Student: The target is an oxidoreductase, an aldo/keto reductase domain protein from Leptospira interrogans.

Its sequence: MEDQLEYSLKRLGLETVDVFLLHNPEYFLMDREKHNVPKEKATEQYYERIKSSFRFLEQKRKEGKILYYGVSSNTFSENPEKYTSTSLIKILKIAKEVQSKLGLEESGFAVVQFPGNLLESGFLDPKFEGKI

The starting nanobody: QVQLQESGGGLVQAGGSLRLSCVASGRDLSKYIVVWFRQAPGKERKFVAAIFRKRKAYAESVKGRFTISRDNAKNTVHLQMNSLKPEDTAVYYCHSYDFKDNDDYWGKGTQVTVSS

Modelled complex:
Amino acid sequence: MEDQLEYSLKRLGLETVDVFLLHNPEYFLMDREKHNVPKEKATEQYYERIKSSFRFLEQKRKEGKILYYGVSSNTFSENPEKYTSTSLIKILKIAKEVQSKLGLEESGFAVVQFPGNLLESGFLDPKFEGKI
Amino acid sequence: QVQLQESGGGLVQAGGSLRLSCVASGRDLSKYIVVWFRQAPGKERKFVAAIFRKRKAYAESVKGRFTISRDNAKNTVHLQMNSLKPEDTAVYYCHSYDFKDNDDYWGKGTQVTVSS
């Protein structure tokens, strides 16, 4: 994850990325399914990894390397009984939990992208609306 | 304070239609994602449909049967449900999230019951 952020900054010639999207985290679940990991264990690991990623991204936000972050998932719209589904409700709870644990006045979590290019942005400043 | 209120639920025969509405106060729904979830007894809330600006998303189980839409003049989001099946029986919830406040808002839900 850190390597991807650093490569993105170098490629753009920037010190700061406006929004960093965690793309397709459910690929982790696809791998766990191929290895026959029980769904309950894989699901627990999945959301712990996302939580760790949000903590990492909040640290990079504190360092000024990103302004905001979000999650893009093709499985937000899947039935929760499916192994590879991603729960929007749990993602939102994780963002609140990370904000609270780190004592942040404002969370850096600001974007959710669904299949079909449905994008919700919660920009704190109207001039950034639509930038994603 | 943001408040969401669902309406339009009820009892309907399989193959029938219902139109759900979600009306908001304290928030302009045209500027935020609005998501319909549903919850059958003993189950987790399941994603049904979402709308943001001109973009829409649907759960595979309802695609082609349900249509989400927004009436900005009335600050209302609708869920048109056609060709209803018994497995569509659930409480339907309207949801909106505010990234600025890091808060989410839920309506109280509206019951949909589809008899065979």
């Amino acid at each position: 994850m850190e390597d991807q952020l650093e490569y993105s900054l170098k490629r753009l010639g920037l010190e700061t990325v406006d929004v960093f999207l965690l793309h397709n985290p459910e690929y982790f679940l696809m791998d766990r399914e191929k290895h026959n990991v029980p769904k309950e264990k894989a699901t627990e690991q999945y959301y712990e990894r996302i939580k760790s990623s949000f903590r990492f991204l909040e640290q990079k936000r504190k360092e000024g390397k990103i302004l905001y972050y979000g999650v893009s998932s093709n499985t937000f719209s899947e039935n929760p009984e499916k192994y590879t589904s991603t729960s929007l409700i749990k993602i939102l709870k994780i963002a609140k939990e990370v904000q609270s644990k780190l004592g942040l006045e404002e969370s850096g979590f600001a974007v959710v992208q669904f299949p079909g290019n449905l994008l919700e942005s919660g920009f704190l400043d109207p001039k950034f609306e639509g930038k994603i | 304070q943001v408040q969401l209120q669902e309406s339009g639920g009820g009892l309907v025969q399989a193959g029938g239609s219902l139109r759900l509405s979600c009306v908001a106060s304290g928030r302009d729904l045209s500027k935020y994602i609005v998501v319909w979830f549903r919850q059958a007894p003993g189950k987790e809330r399941k994603f049904v449909a979402a709308i943001f600006r001109k973009r829409k998303a649907y759960a595979e189980s309802v695609k082609g049967r349900f249509t989400i839409s927004r009436d900005n003049a009335k600050n209302t989001v609708h869920l048109q449900m056609n060709s209803l099946k018994p497995e569509d029986t659930a409480v339907y919830y309207c949801h909106s999230y505010d990234f600025k406040d890091n808060d989410d808002y839920w309506g109280k839900g509206t019951q949909v019951t589809v008899s065979s």

All structures and effects on binding here come from a model's predictions, and nothing is measured.

The first round makes V35I in the nanobody's CDR1, and A50S and F52W in CDR2, numbering sequentially along each chain. What happens?

Tutor: V35 grazes the target's L88, A50 grazes its L118, and F52 rests against its helical L118, L119 and E120. The predicted effect is strongly negative, and no reliable binding pose emerges. Tryptophan may be too bulky there, but any of the three mutations could be responsible. The starting design remains the template, our best so far.

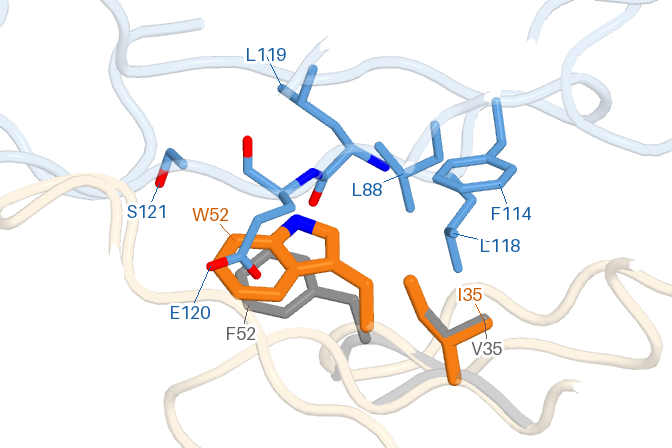
F52W and V35I are overlaid on the earlier pose near target L88, L118, L119 and E120, with old side chains gray, new ones orange and target residues blue. These views use one predicted model apiece and draw its polar contacts as dashes; the discussion ignores those that don't recur across predictions.

Student: What about Y97F and N102L, both in CDR3?

Tutor: Y97 leans on the target's L92, while N102 touches its K96, Q99 and S107 and hydrogen-bonds to Q99. Predicted affinity increases, and this becomes the template. The pose shifts, with F97 still on L92 and L102 against target A95, K96 and S107. Leucine plausibly suits the nonpolar surface formed by alanine and the lysine's carbon chain, though neither mutation is tested alone.

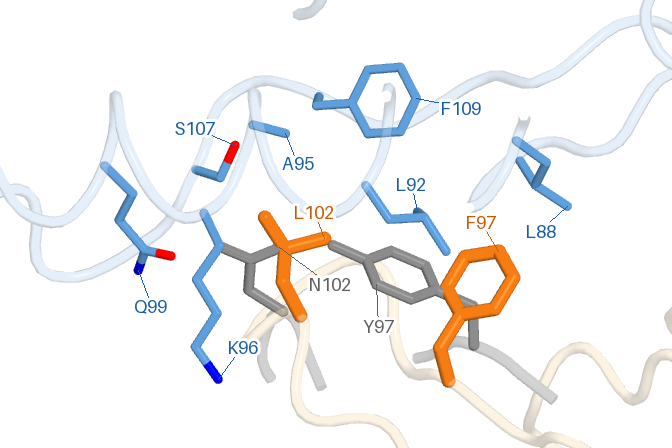
N102L and Y97F are shown with target L92, A95, K96, Q99 and S107.

Student: How do F99W and L102I fare in that same loop?

Tutor: F99 sits among target F109, A110, V111, V112, F123 and D125, and L102 meets A95, K96 and S107. The variant is far less likely to bind, by the model, which cannot place it convincingly. The larger ring may crowd its niche, or isoleucine's branch near the backbone may fit poorly. Neither is kept.

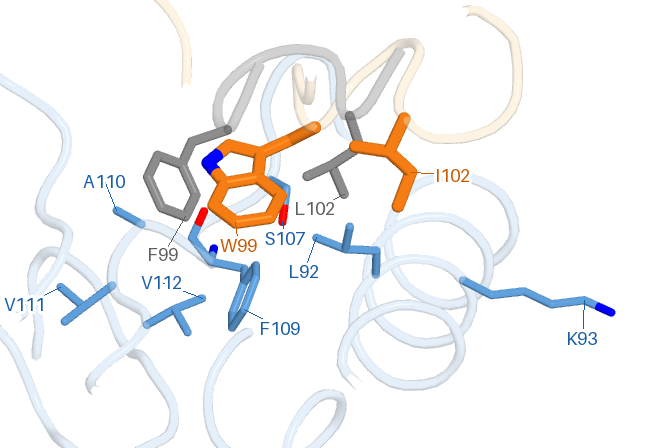
F99W and L102I are superimposed on the earlier pose beside target S107, F109, A110 and V112.

Student: And R55D in CDR2, with F99S and L102F?

Tutor: R55 hydrogen-bonds to the backbone of target G122, and F99 and L102 have the contacts just described. The combination is predicted to be harmless but no real gain, so the template stays. In a shifted pose, D55 touches target L118, S99 makes a backbone-to-backbone hydrogen bond with S107, and F102 spreads over L92, A95, K96, S107 and F109. The ring gained at 102 may compensate for the one lost at 99.

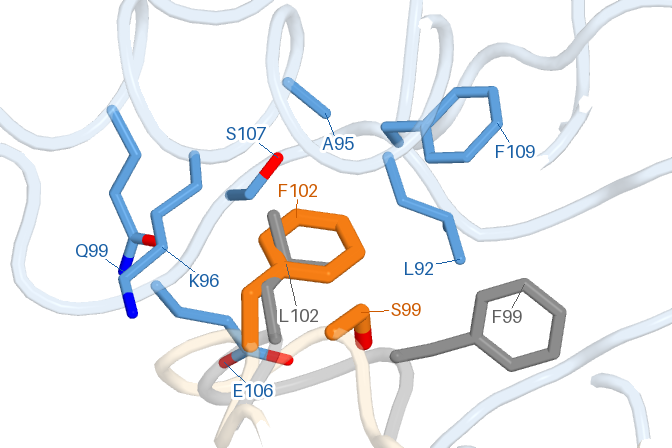
F99S and L102F appear with target L92, A95, K96, S107 and F109.

Student: Suppose F99S comes with R53Y in CDR2 instead?

Tutor: R53 touches target P126 and forms a salt bridge with E129, while F99 fills the niche by target F109. Predicted affinity decreases sharply, with no trustworthy pose, and the pair is dropped. Since F99S is tolerated in the previous round, the cause may be the lost positive charge, or the absence of F102 to compensate.

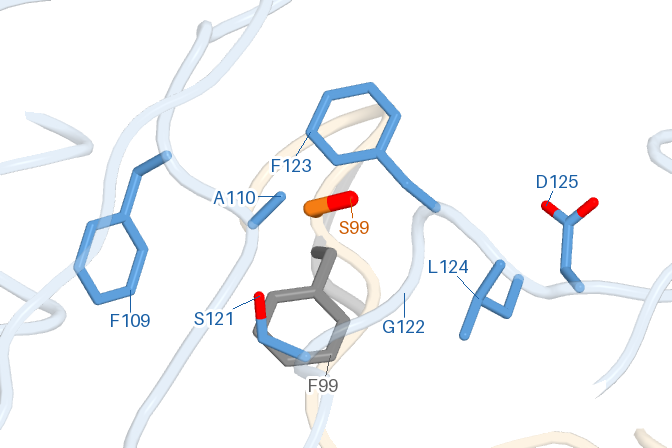
F99S is shown among target F109, A110, F123 and D125.

Student: What do A59P in CDR2 and D103F in CDR3 do?

Tutor: A59 only brushes target S77, and D103 makes a salt bridge with target K96. Together they are predicted to be very harmful, leaving no dependable complex, so the template stands. Phenylalanine cannot pair with lysine's charge, and proline may strain the backbone; either could account for it.

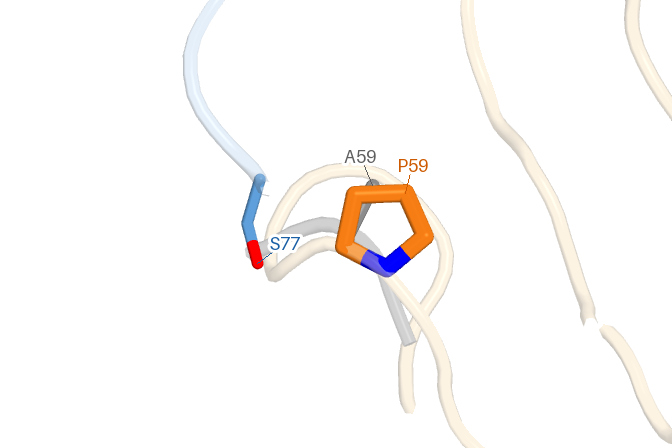
A59P is shown beside target S77.

Student: How about R53Y with F97P in CDR3?

Tutor: R53 engages target P126 and E129, and F97 covers target L92. This is a much poorer predicted binder, without a credible pose, and it is set aside. Proline removes both a ring and a backbone hydrogen-bond donor, which might distort CDR3. R53Y is also suspect, having now appeared in two large losses.

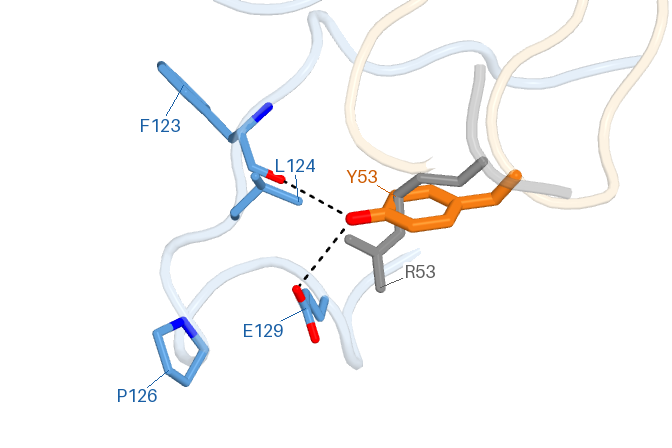
R53Y appears with target F123, L124, P126 and E129.

Student: What if the mutations are R53A and, in CDR3, D101I?

Tutor: R53 again starts out on target P126 and E129, while D101 skims target K96 and Q99. The predicted effect is negative, so neither carries forward. The pose moves, and neither new residue holds a steady contact. Every variant lacking R53 has fared worse, which suggests that its salt bridge matters, although each carries a second mutation.

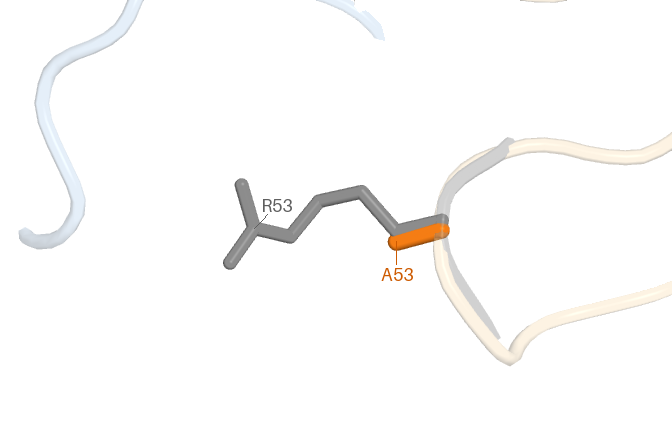
R53A is shown with the old binder laid onto the new pose and no target residue near enough to draw.

Student: What follows from R55G and F97Y?

Tutor: R55 bonds to the backbone of target G122, and F97 lies on target L92. Predicted affinity decreases, and the template is unchanged. G55 hardly reaches target E120, whereas Y97 keeps L92 and adds a hydrogen bond to its backbone. Losing arginine's reach, or loosening CDR2 with glycine, seems the likelier cost, but the two mutations are not separated.

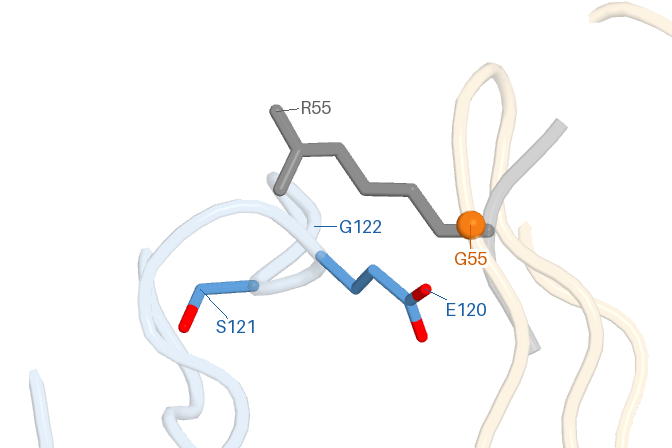
R55G is shown near target E120, S121 and G122.

Student: And K100P with D103E, both in CDR3?

Tutor: K100 forms a salt bridge with target E106 and lies against the like-charged K127; D103 pairs with target K96. By the model, this variant is much less likely to bind and has no settled pose, so it is discarded. Proline removes a charge and restricts the loop, while glutamate keeps its charge but reaches farther. Either might upset the loop's fit.

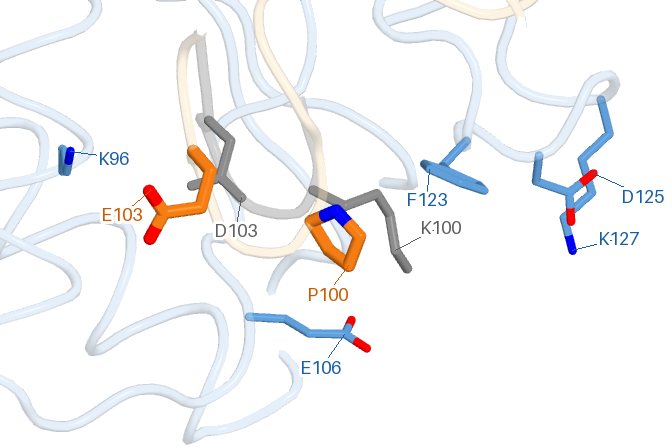
K100P and D103E appear with target K96, E106 and K127.

Student: What happens with F52T and A59G in CDR2?

Tutor: In this template F52 rests on target F123 and P126, and A59 grazes target S77. The pair is predicted to be helpful and gives the new template. T52 touches target L119 and hydrogen-bonds to E120, while G59 still only grazes S77. Elsewhere, the nanobody's K31 and Y32 reach target F123, and its K46 bonds to N79. A small hydroxyl side chain may let CDR2 settle against the helix, though glycine could contribute too.

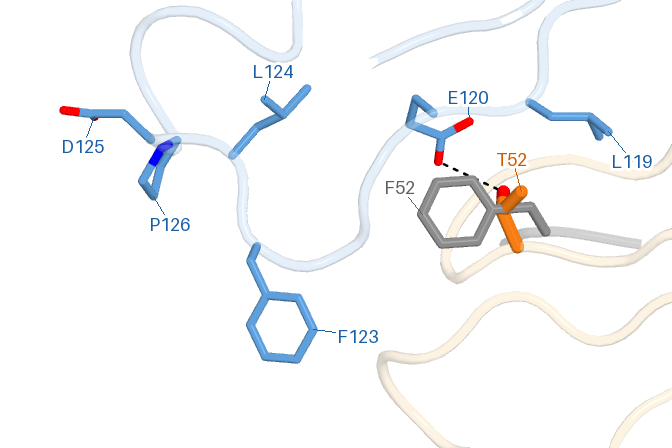
F52T is shown with target L119, E120, F123 and P126.

Student: How does it take I33R, A50G and D98P, one in each CDR?

Tutor: I33 lightly touches target E120, and A50 sits against L119. D98 contacts target S121 and F123, hydrogen-bonding to S121 and the backbone of G122. The predicted effect is severely negative, with no convincing placement, and none is retained. Proline cannot reproduce aspartate's hydrogen bonds, and arginine may be awkward near the nonpolar L119, but the blame cannot be divided.

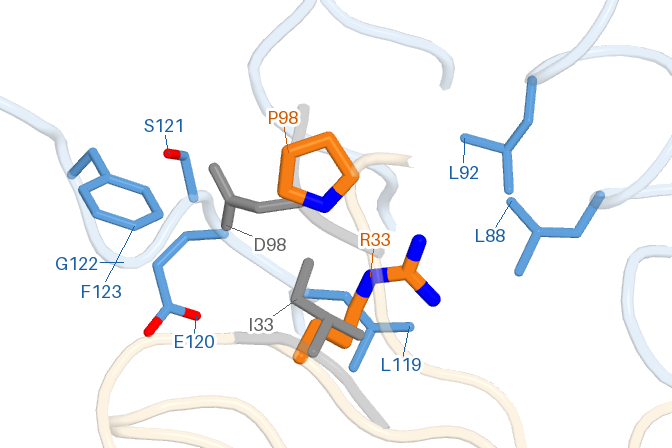
D98P and I33R are overlaid on the earlier pose near target L119, E120, S121 and G122.

Student: What about A57M in CDR2 together with F97Y?

Tutor: A57 is tucked against target L119, and F97 against target L92. The result is a far poorer predicted binder whose pose is unresolved, so the template holds. Methionine may need more room than alanine's site offers, though this round cannot clear the tyrosine.

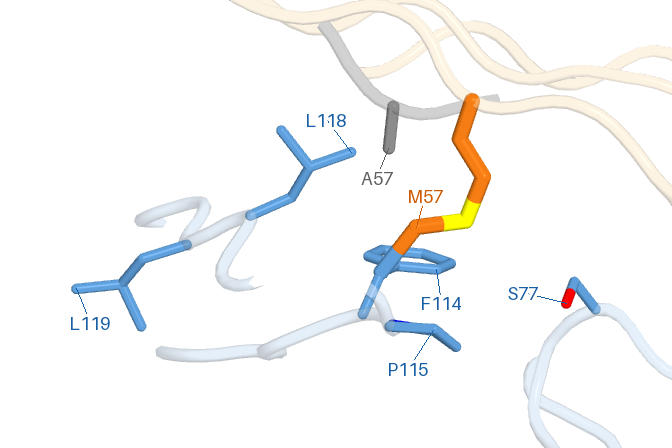
A57M appears among target F114, P115, L118 and L119.

Student: And if A57M is paired with D101T in CDR3?

Tutor: A57 has that same L119 contact, and D101 has no lasting partner on the target. Predicted affinity again decreases steeply, no reliable pose appears, and the pair is left behind. Two large losses sharing A57M strengthen the inference that position 57 needs to stay small.

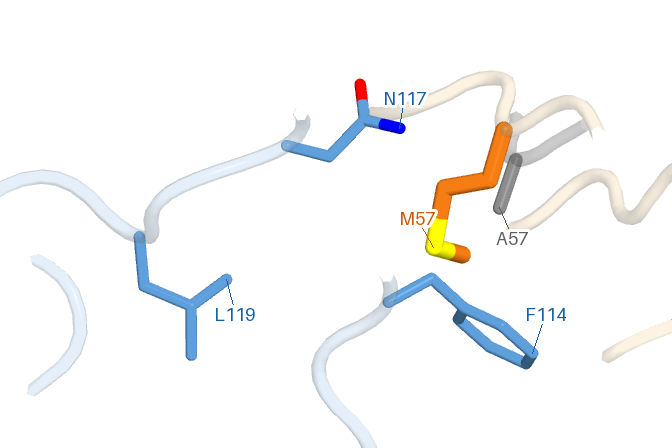
A57M is shown beside target F114, N117 and L119.

Student: What comes of K54A in CDR2 with L102I?

Tutor: K54 forms a salt bridge with target E129, and L102 lies on target A95 and K96. These mutations are predicted to be harmful and are not adopted. Through their backbones, A54 hydrogen-bonds to target E120 and I102 to K96, but the salt bridge between the nanobody's D103 and K96 disappears. Losing two charge pairs may outweigh the new contacts, even with the nanobody's D104 taking over at K96.

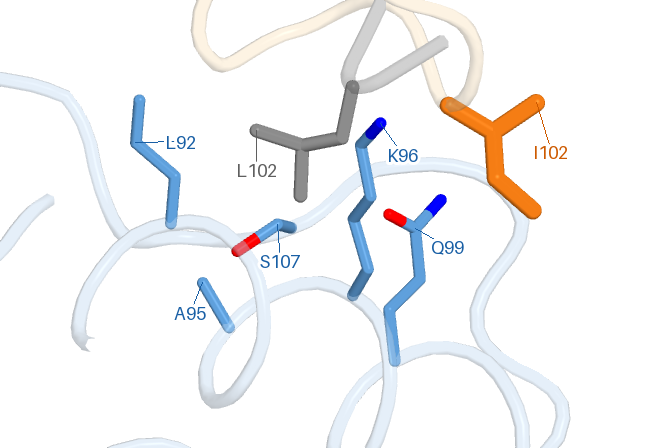
L102I is shown with target L92, A95, K96 and Q99.

Student: How about I33M in CDR1, with F97Y and D101T in CDR3?

Tutor: I33 just reaches target E120, F97 rests on L92, and D101 lacks a steady contact. This is a better predicted binder, and it becomes the template. M33 spans target L92 and L119, Y97 touches L92 and F109, and T101 hydrogen-bonds through its backbone to K96. Flexible methionine may help by joining two nonpolar patches, though its share is not isolated. F97Y and D101T are tolerated here, which further implicates A57M in their earlier pairings.

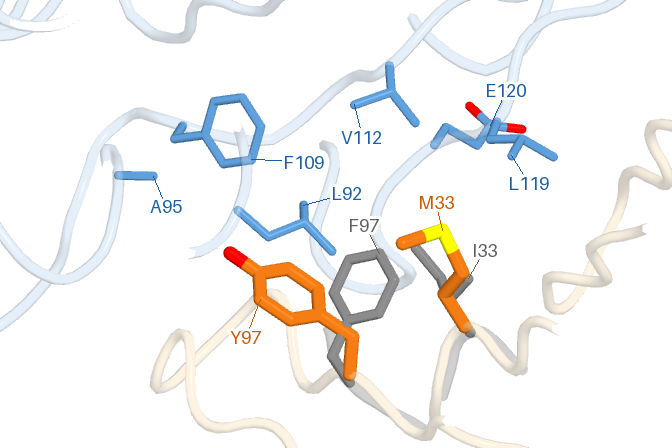
F97Y and I33M appear with target L92, F109, L119 and E120.

Student: Which design is best overall?

Tutor: This latest template, a far better predicted binder than the start, with a confidently modelled interface. It carries I33M, F52T, A59G, D101T and N102L, and position 97 is back to tyrosine.

Its sequence: QVQLQESGGGLVQAGGSLRLSCVASGRDLSKYMVVWFRQAPGKERKFVAAITRKRKAYGESVKGRFTISRDNAKNTVHLQMNSLKPEDTAVYYCHSYDFKTLDDYWGKGTQVTVSS

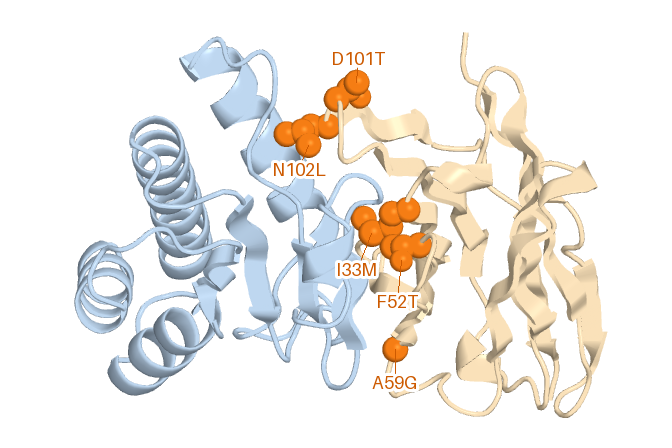
The whole final complex shows the target in pale blue and the nanobody in pale orange, with side chains that differ from the start as orange spheres.

Student: So what does this target want from a binder?

Tutor: The predictions favor nonpolar cover for its hydrophobic surface. The nanobody's framework supplies F37 and W106 on target I89, and F47 on L88 and F114, although these positions are never varied. In the CDRs, the favored design has methionine at 33 across target L92 and L119, tyrosine or phenylalanine at 97 on L92, phenylalanine at 99 by F109 and A110, and leucine at 102 on A95 and K96. Beside target L119 it has small residues, threonine at 52 and alanine at 57.

Around that core, the predictions favor complementary charges: the nanobody's R53 and K54 facing target E129, and its D103 facing target K96. They disfavor variants that remove those charges, add bulk at 52, 57 or 99, put isoleucine at 102, or introduce proline at 59, 97, 98 or 100. Because every round combines mutations, each of these preferences remains an inference.